A helix that displays alanines and a valine between long, charged side chains poses a double problem in recognition. A partner has to cover a nonpolar surface with little relief while accommodating the arginines and glutamates around it. The site considered here is of this kind and belongs to prophage PSSB64-02, in a sequence that may represent a single domain.

The target sequence is: MTYEQIRRAITARMVAFTGIEQERIFYPNAQYPAQNQDGSGVFKPPADGLWCRLHIQHATAFMAGMADQPYTRKPGIIVVQCFARLRTGMRGLNELADALEAHFAYWTEGDLECIEASQVDAGEYEGFYQINVNIRFPRRLNLKHPSGPP

The starting design, a helical minibinder of 69 residues, is: SEKMRREFEEIIKNASPNVKKEARILYNLDSPDLGDDEEEKQFVLYLIRELVAELSRKERRERRRRHHQ

Co-folded model of the target and the binder:
């Protein structure tokens, strides 16, 4: 898969996510909905409730290819940055993280193969508390032997 | 573009209102970035077909679960 095919596949998977409203999910370098931008086009987060932002982080060429054939998988990380208003507790963010894990962990599309998710607490950001949900898609999944001998 | 839009509308025509809404979100995320490559266009339409199928299955499961509770 090309980098663009990977982005499109991950984007489609995120649109399939039902753990929060699609209006609360923001995609890389996409046009914001009218209610989520000001008159200058600057991002305006939802007034209340959770929201999240999708990012895709690809591994370097050295990590991707030097031990394997050059046309194998392009590894990386799906990063979902999840936000709640400060002083609203952690339950919503943890429930969202659990739903994201259930949705993305071990998901496959062609040669794009995800493994388990992890959560990283990122702390306070501009009036929000942030966590990151990271879902890795490695070069090779057979290191785990998912379809072992009969 | 106009052909791509017609193919998209055909894919979603029998989907529920909510599934159509979600499919349009995906279409709008990818349609501005499409090149002229027919293979690229068919990959996007493939992803939309998969999305429609998955969301429709989820709706059927939710209706059955609510019915049995």
């Amino acid at each position: 898969m090309t980098y663009e095919q990977i982005r499109r596949a991950i984007t489609a998977r995120m649109v399939a996510f039902t753990g929060i409203e699609q209006e609360r999910i923001f995609y890389p370098n996409a046009q914001y909905p009218a209610q989520n931008q000001d008159g200058s086009g600057v991002f305006k987060p939802p007034a209340d409730g959770l929201w999240c932002r999708l990012h895709i982080q690809h591994a370097t060429a050295f990590m991707a290819g030097m031990a394997d054939q050059p046309y194998t998988r392009k590894p990386g990380i799906i990063v979902v940055q999840c936000f709640a208003r400060l002083r609203t507790g952690m339950r919503g963010l943890n429930e969202l993280a659990d739903a994201l894990e259930a949705h993305f962990a071990y998901w496959t599309e062609g040669d794009l193969e995800c493994i388990e998710a992890s959560q990283v607490d990122a702390g306070e950001y501009e009036g929000f508390y942030q966590i990151n949900v990271n879902i890795r898609f490695p070069r090779r999944l057979n290191l785990k032997h998912p379809s072992g001998p009969p | 573009s106009e052909k791509m839009r017609r193919e998209f509308e055909e894919i979603i025509k029998n989907a529920s209102p909510n599934v159509k809404k979600e499919a349009r979100i995906l279409y709008n995320l990818d349609s501005p970035d499409l090149g002229d490559d027919e293979e690229e266009k068919q990959f996007v339409l493939y992803l939309i077909r998969e999305l429609v199928a998955e969301l429709s299955r989820k709706e059927r499961r939710e209706r059955r679960r609510r019915h049995h509770q």

Nothing here is measured: structures are computed, and each outcome is judged from the predicted interface. The binder meets the target mainly through its second and third helices. In each round a script makes one edit to the parent sequence, meaning the best design so far.

Round 1 changes glutamate 40 to threonine in the binder's third helix. The glutamate lies against the target's Arg8 and forms a salt bridge with it, although it is also near the like charge of the target's Glu4. The prediction flags the variant as probably far looser than the parent sequence. No reliable pose emerges, which suggests that a short, neutral side chain cannot replace the ion pair.

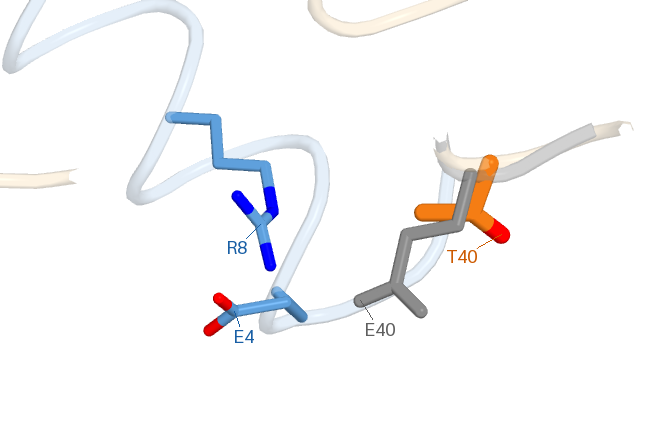
Glutamate 40 to threonine, overlaid on the parent's pose, with the old side chain gray, the new one orange and the target's Glu4 and Arg8 blue. These views use one predicted model apiece and draw its polar contacts as dashes; the discussion ignores those that don't recur across predictions.

Round 2 changes lysine 21 to glycine in the second helix, where the lysine pairs with the target's Glu23. Given this edit, the binder is predicted to bind far worse. Its placement on the target becomes uncertain. Glycine both removes the charge and tends to destabilize helices, and either effect could be responsible.

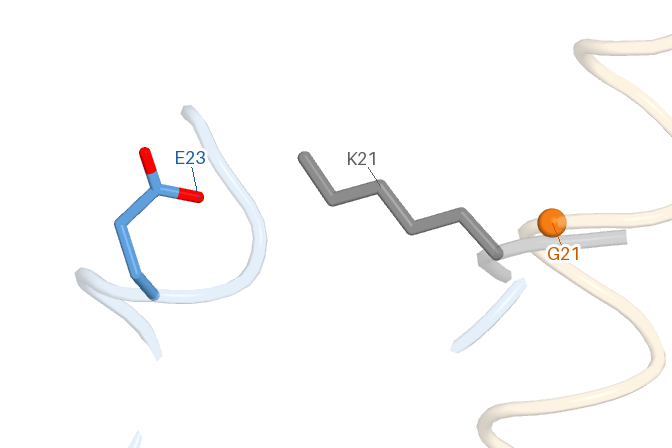
Lysine 21 to glycine, with the target's Glu23.

Round 3 changes glutamate 50 to glutamine, at a third-helix position with no persistent target contact. Checked computationally, the edit looks neutral, and the parent sequence stays. Glutamine finds no lasting partner either, so removing this negative charge appears to accomplish little by itself.

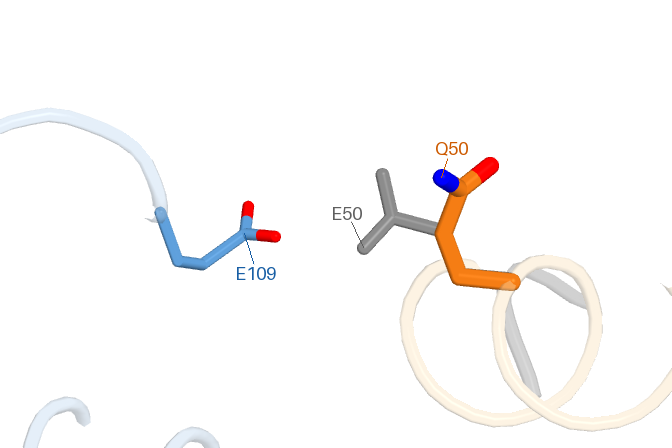
Glutamate 50 to glutamine, with the target's Glu109.

Round 4 changes leucine 26 to methionine. From the second helix, the leucine covers the target's Thr11, Ala12 and Val15. The prediction flags a much looser complex than the parent's. No dependable binding arrangement is found. Both residues are nonpolar, so the branched shape of leucine may fill this patch in a way that a slender, flexible chain cannot.

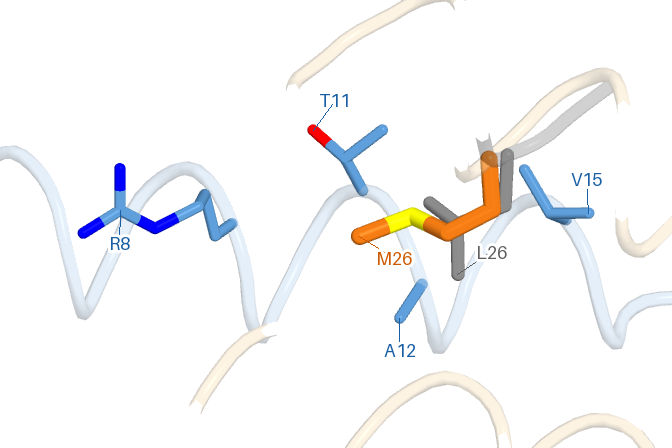
Leucine 26 to methionine, with the target's Arg8, Thr11, Ala12 and Val15.

Round 5 changes leucine 51 to tryptophan in the third helix, where the leucine rests on the target's Val15 and Ala16. With this edit, the binder is expected to hold the target far less well. The complex cannot be modelled with confidence. The helices probably approach too closely here to admit an indole ring.

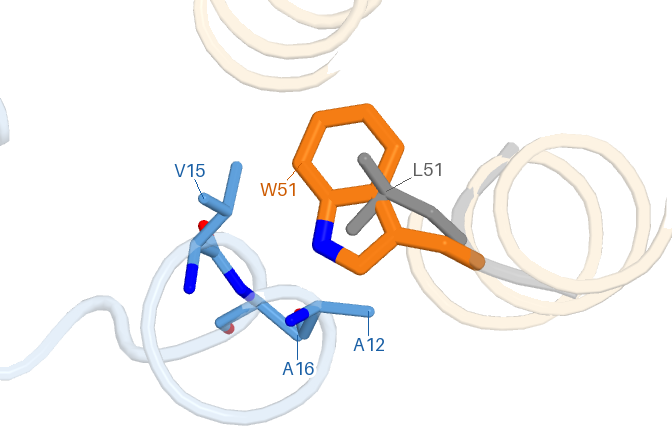
Leucine 51 to tryptophan, overlaid on the parent's pose, with the target's Ala12, Val15 and Ala16.

Round 6 changes glutamate 50 to lysine, returning to the acid that has no regular partner on the target. On computational inspection this looks like a large improvement, and the variant becomes the parent sequence. Lys50 forms a salt bridge with the target's Glu109, and the binder's Asp30 gains a backbone hydrogen bond with the target's Arg8. Since glutamine makes no evident difference, the benefit seems to come from supplying a complementary charge more than from removing the acid.

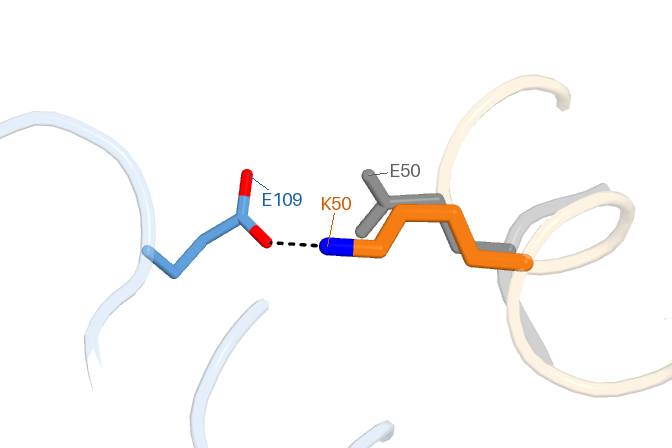
Glutamate 50 to lysine, with the target's Glu109.

Round 7 changes glutamate 40 to arginine, reversing the charge that pairs with the target's Arg8 and sits near its Glu4. The prediction flags the variant as probably a far looser binder than its parent. Arg40 keeps no stable contact with the target, even with Glu4. Taken with the threonine result, this implies that attraction to Arg8 outweighs any repulsion from the neighboring acid.

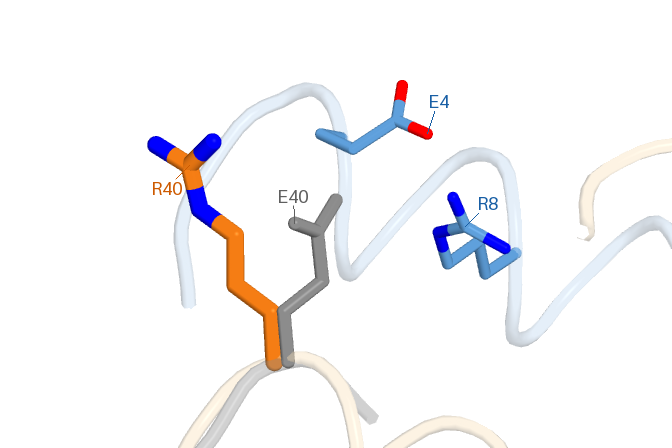
Glutamate 40 to arginine, with the target's Glu4 and Arg8.

Round 8 changes tyrosine 46 to histidine in the third helix. The tyrosine both leans on the target's Glu109 and hydrogen bonds to it. A binder carrying this edit is expected to bind worse. Histidine keeps the hydrogen bond but loses the packing, while the binder's Leu47 comes into contact with Glu109. The larger ring apparently contributes useful surface as well as a polar group.

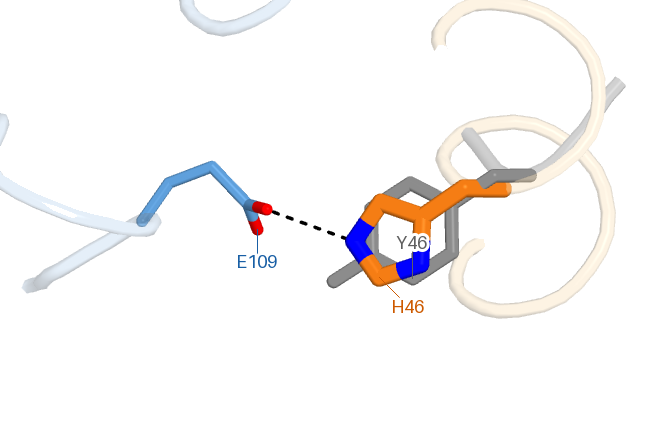
Tyrosine 46 to histidine, with the target's Glu109.

Round 9 changes leucine 51 to methionine, over the target's Val15 and Ala16. The calculation makes this look like a large step down. Methionine touches the same residues, but farther along the interface the binder's Asp30 loses its salt bridge and backbone hydrogen bond with the target's Arg8, and its Glu40 is no longer near the target's Glu4. The longer side chain may shift the seating of the whole binder.

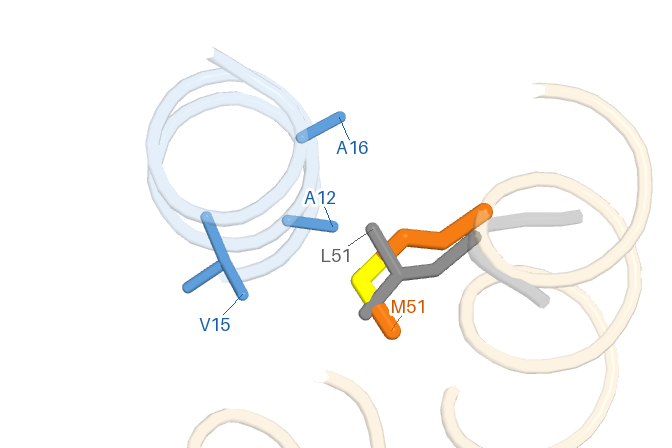
Leucine 51 to methionine, with the target's Ala12, Val15 and Ala16.

Round 10 changes leucine 47 to alanine. This third-helix leucine sits centrally, against the target's Arg8, Ala9 and Ala12. Predicted binding is flagged as much weaker than in the parent sequence. The calculation settles on no trustworthy pose. Because the target's alanines project so little, the binder presumably has to supply the bulk between the helices, and a methyl group falls short.

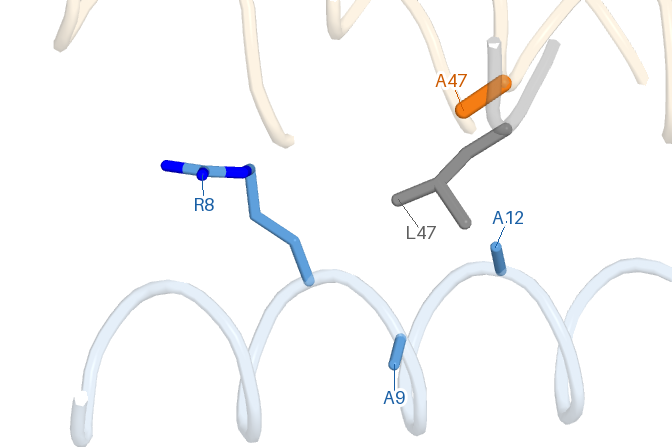
Leucine 47 to alanine, with the target's Arg8, Ala9 and Ala12.

Round 11 changes aspartate 30 to proline in the second helix. The aspartate forms salt bridges with the target's Arg7 and Arg8, and also meets Arg8 through packing and a backbone hydrogen bond. If the binder receives this edit, it is predicted to bind far worse. No well-defined complex results. Proline lacks an amide hydrogen and restricts the backbone, so distortion of the helix may matter more than the missing charge.

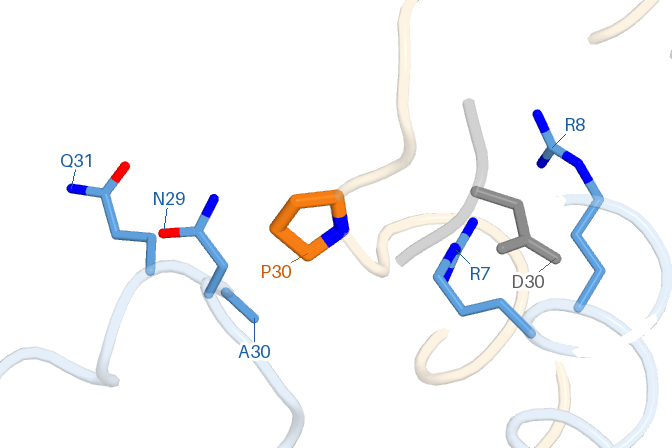
Aspartate 30 to proline, overlaid on the parent's pose, with the target's Arg7, Arg8, Asn29, Ala30 and Gln31.

Round 12 changes lysine 50 to alanine, replacing the side chain that pairs with the target's Glu109. Examined by computation, it looks like a severe setback. Alanine makes no consistent contact, and the binder's Asp30 loses its backbone hydrogen bond and salt bridge with the target's Arg8. Of the residues tried at position 50, only lysine engages Glu109, supporting the inference that this ion pair steadies the wider interface.

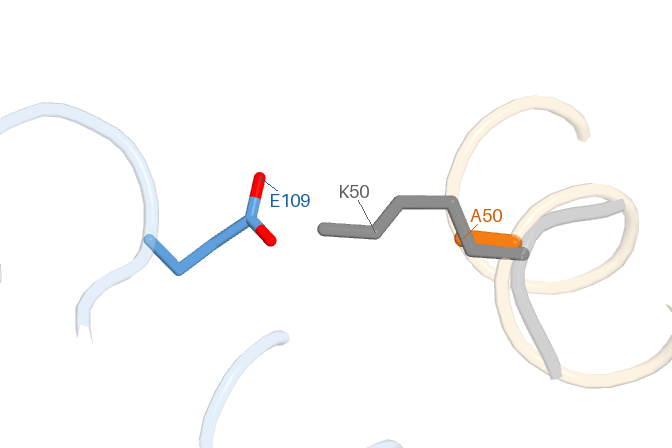
Lysine 50 to alanine, with the target's Glu109.

Round 13 changes leucine 51 to phenylalanine, again at the contact with the target's Val15 and Ala16. The prediction marks it as probably far looser than the parent sequence. As with tryptophan, the binder cannot be placed reliably, consistent with a space too shallow for an aromatic ring.

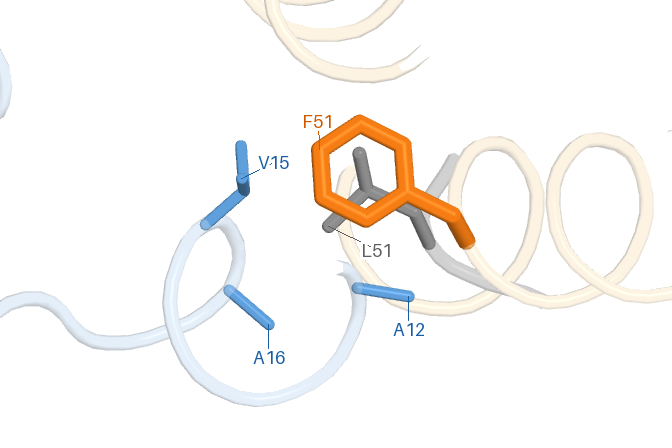
Leucine 51 to phenylalanine, with the target's Ala12, Val15 and Ala16.

Round 14 changes leucine 51 to valine, at the same contact with Val15 and Ala16. Given valine, the binder is predicted to bind better, and the edit joins Lys50 in the parent sequence. Val51 keeps both contacts and adds the target's Ala12. The binder's Glu54 now rests against the target's Ala16, and its Lys58 against the target's Thr18. A shorter side chain plausibly lets the third helix settle closer, which would also account for the results with the longer and bulkier replacements.

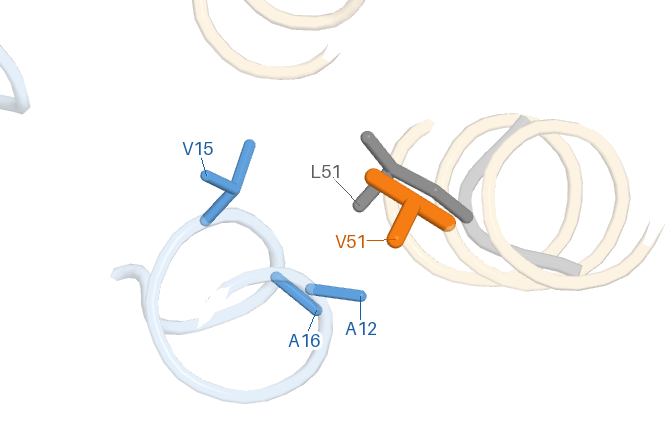
Leucine 51 to valine, with the target's Ala12, Val15 and Ala16.

Round 15 changes histidine 68 to arginine near the binder's C terminus, where the histidine has no sustained contact with the target. The computed comparison looks like a draw, and the edit is not kept. Arginine is equally unengaged. The binder's Asp30 stops packing against the target's Arg8, a distant change with no obvious explanation.

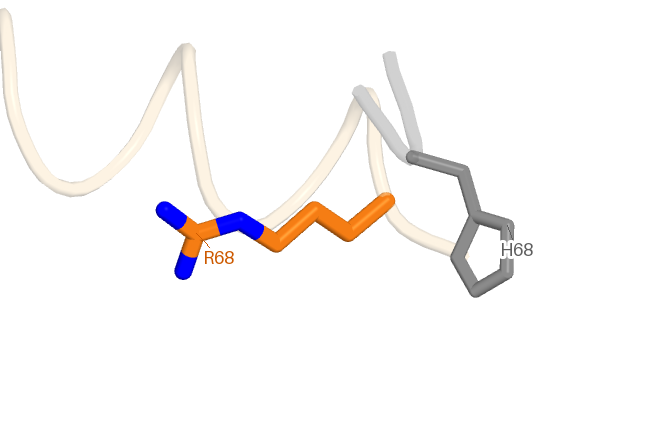
Histidine 68 to arginine, with no target residue near enough to be drawn.

Round 16 changes aspartate 30 to leucine. In the current parent, the aspartate pairs with the target's Arg7 and Arg8 and lies against the latter. The prediction flags the variant as probably tighter than the parent sequence, and the edit is carried forward. Leu30 gives up the salt bridges and packs against the target's Arg8 and Thr11. Exposed ion pairs compete with water, so covering the arginine's hydrocarbon stem and the nearby threonine may be worth more here. Unlike proline, leucine also suits a helix.

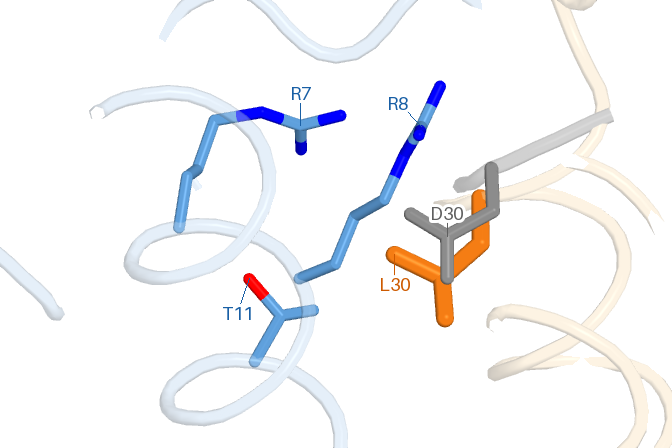
Aspartate 30 to leucine, with the target's Arg7, Arg8 and Thr11.

Round 17 changes leucine 47 to isoleucine, at the contact with the target's Arg8, Ala9 and Ala12. With this isomer, the binder is expected to bind far worse. Ile47 only grazes Arg8 and Ala12. The binder's Phe43 also parts from the target's Gln5 and Arg8, and its Tyr46 loses the hydrogen bond to the target's Glu109. Branching next to the backbone seems to put the same volume where it cannot fill the gap.

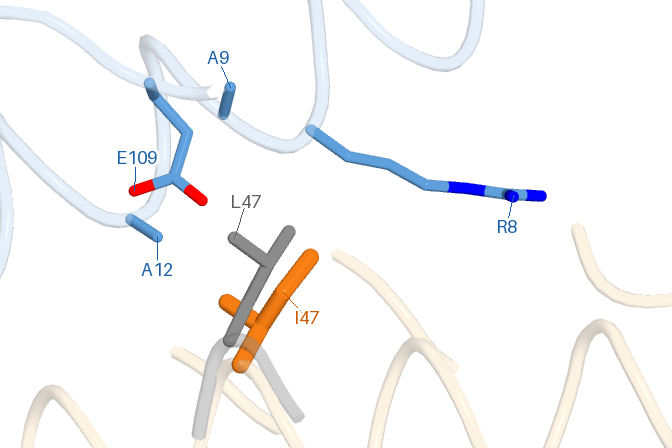
Leucine 47 to isoleucine, with the target's Arg8, Ala9, Ala12 and Glu109.

The best design overall combines glutamate 50 to lysine, leucine 51 to valine and aspartate 30 to leucine. Its interface is modelled with confidence, and it is predicted to bind far better than the starting design.

Its sequence is: SEKMRREFEEIIKNASPNVKKEARILYNLLSPDLGDDEEEKQFVLYLIRKVVAELSRKERRERRRRHHQ

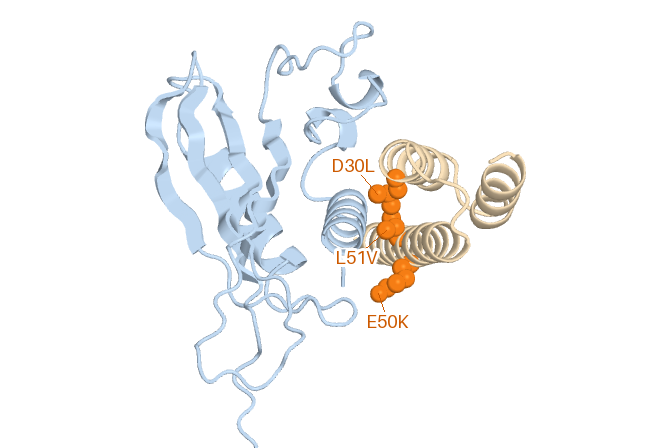
The whole final complex, with the target pale blue, the binder pale orange and the side chains that differ from the start as orange spheres.

The predictions favor a binder that lays closely fitted aliphatic side chains along the target helix from Arg8 to Ala16. That means leucine at binder positions 26, 30 and 47, and the smaller valine at 51. The binder's Leu29, Phe43, Val44 and Leu55 extend this surface in the model, though no round tests them.

Around that core, the predictions favor complementary charges: binder Lys21 with target Glu23, binder Glu40 with target Arg8, and binder Lys50 with target Glu109, which the binder's Tyr46 also packs against and hydrogen bonds to. They disfavor long or aromatic residues at 51, methionine at 26, a shortened or differently branched side chain at 47, histidine at 46, glycine at 21, proline at 30, and loss of the matching charge at 40 or 50. Across the nonpolar center, the shape of a side chain appears to matter as much as its hydrophobicity.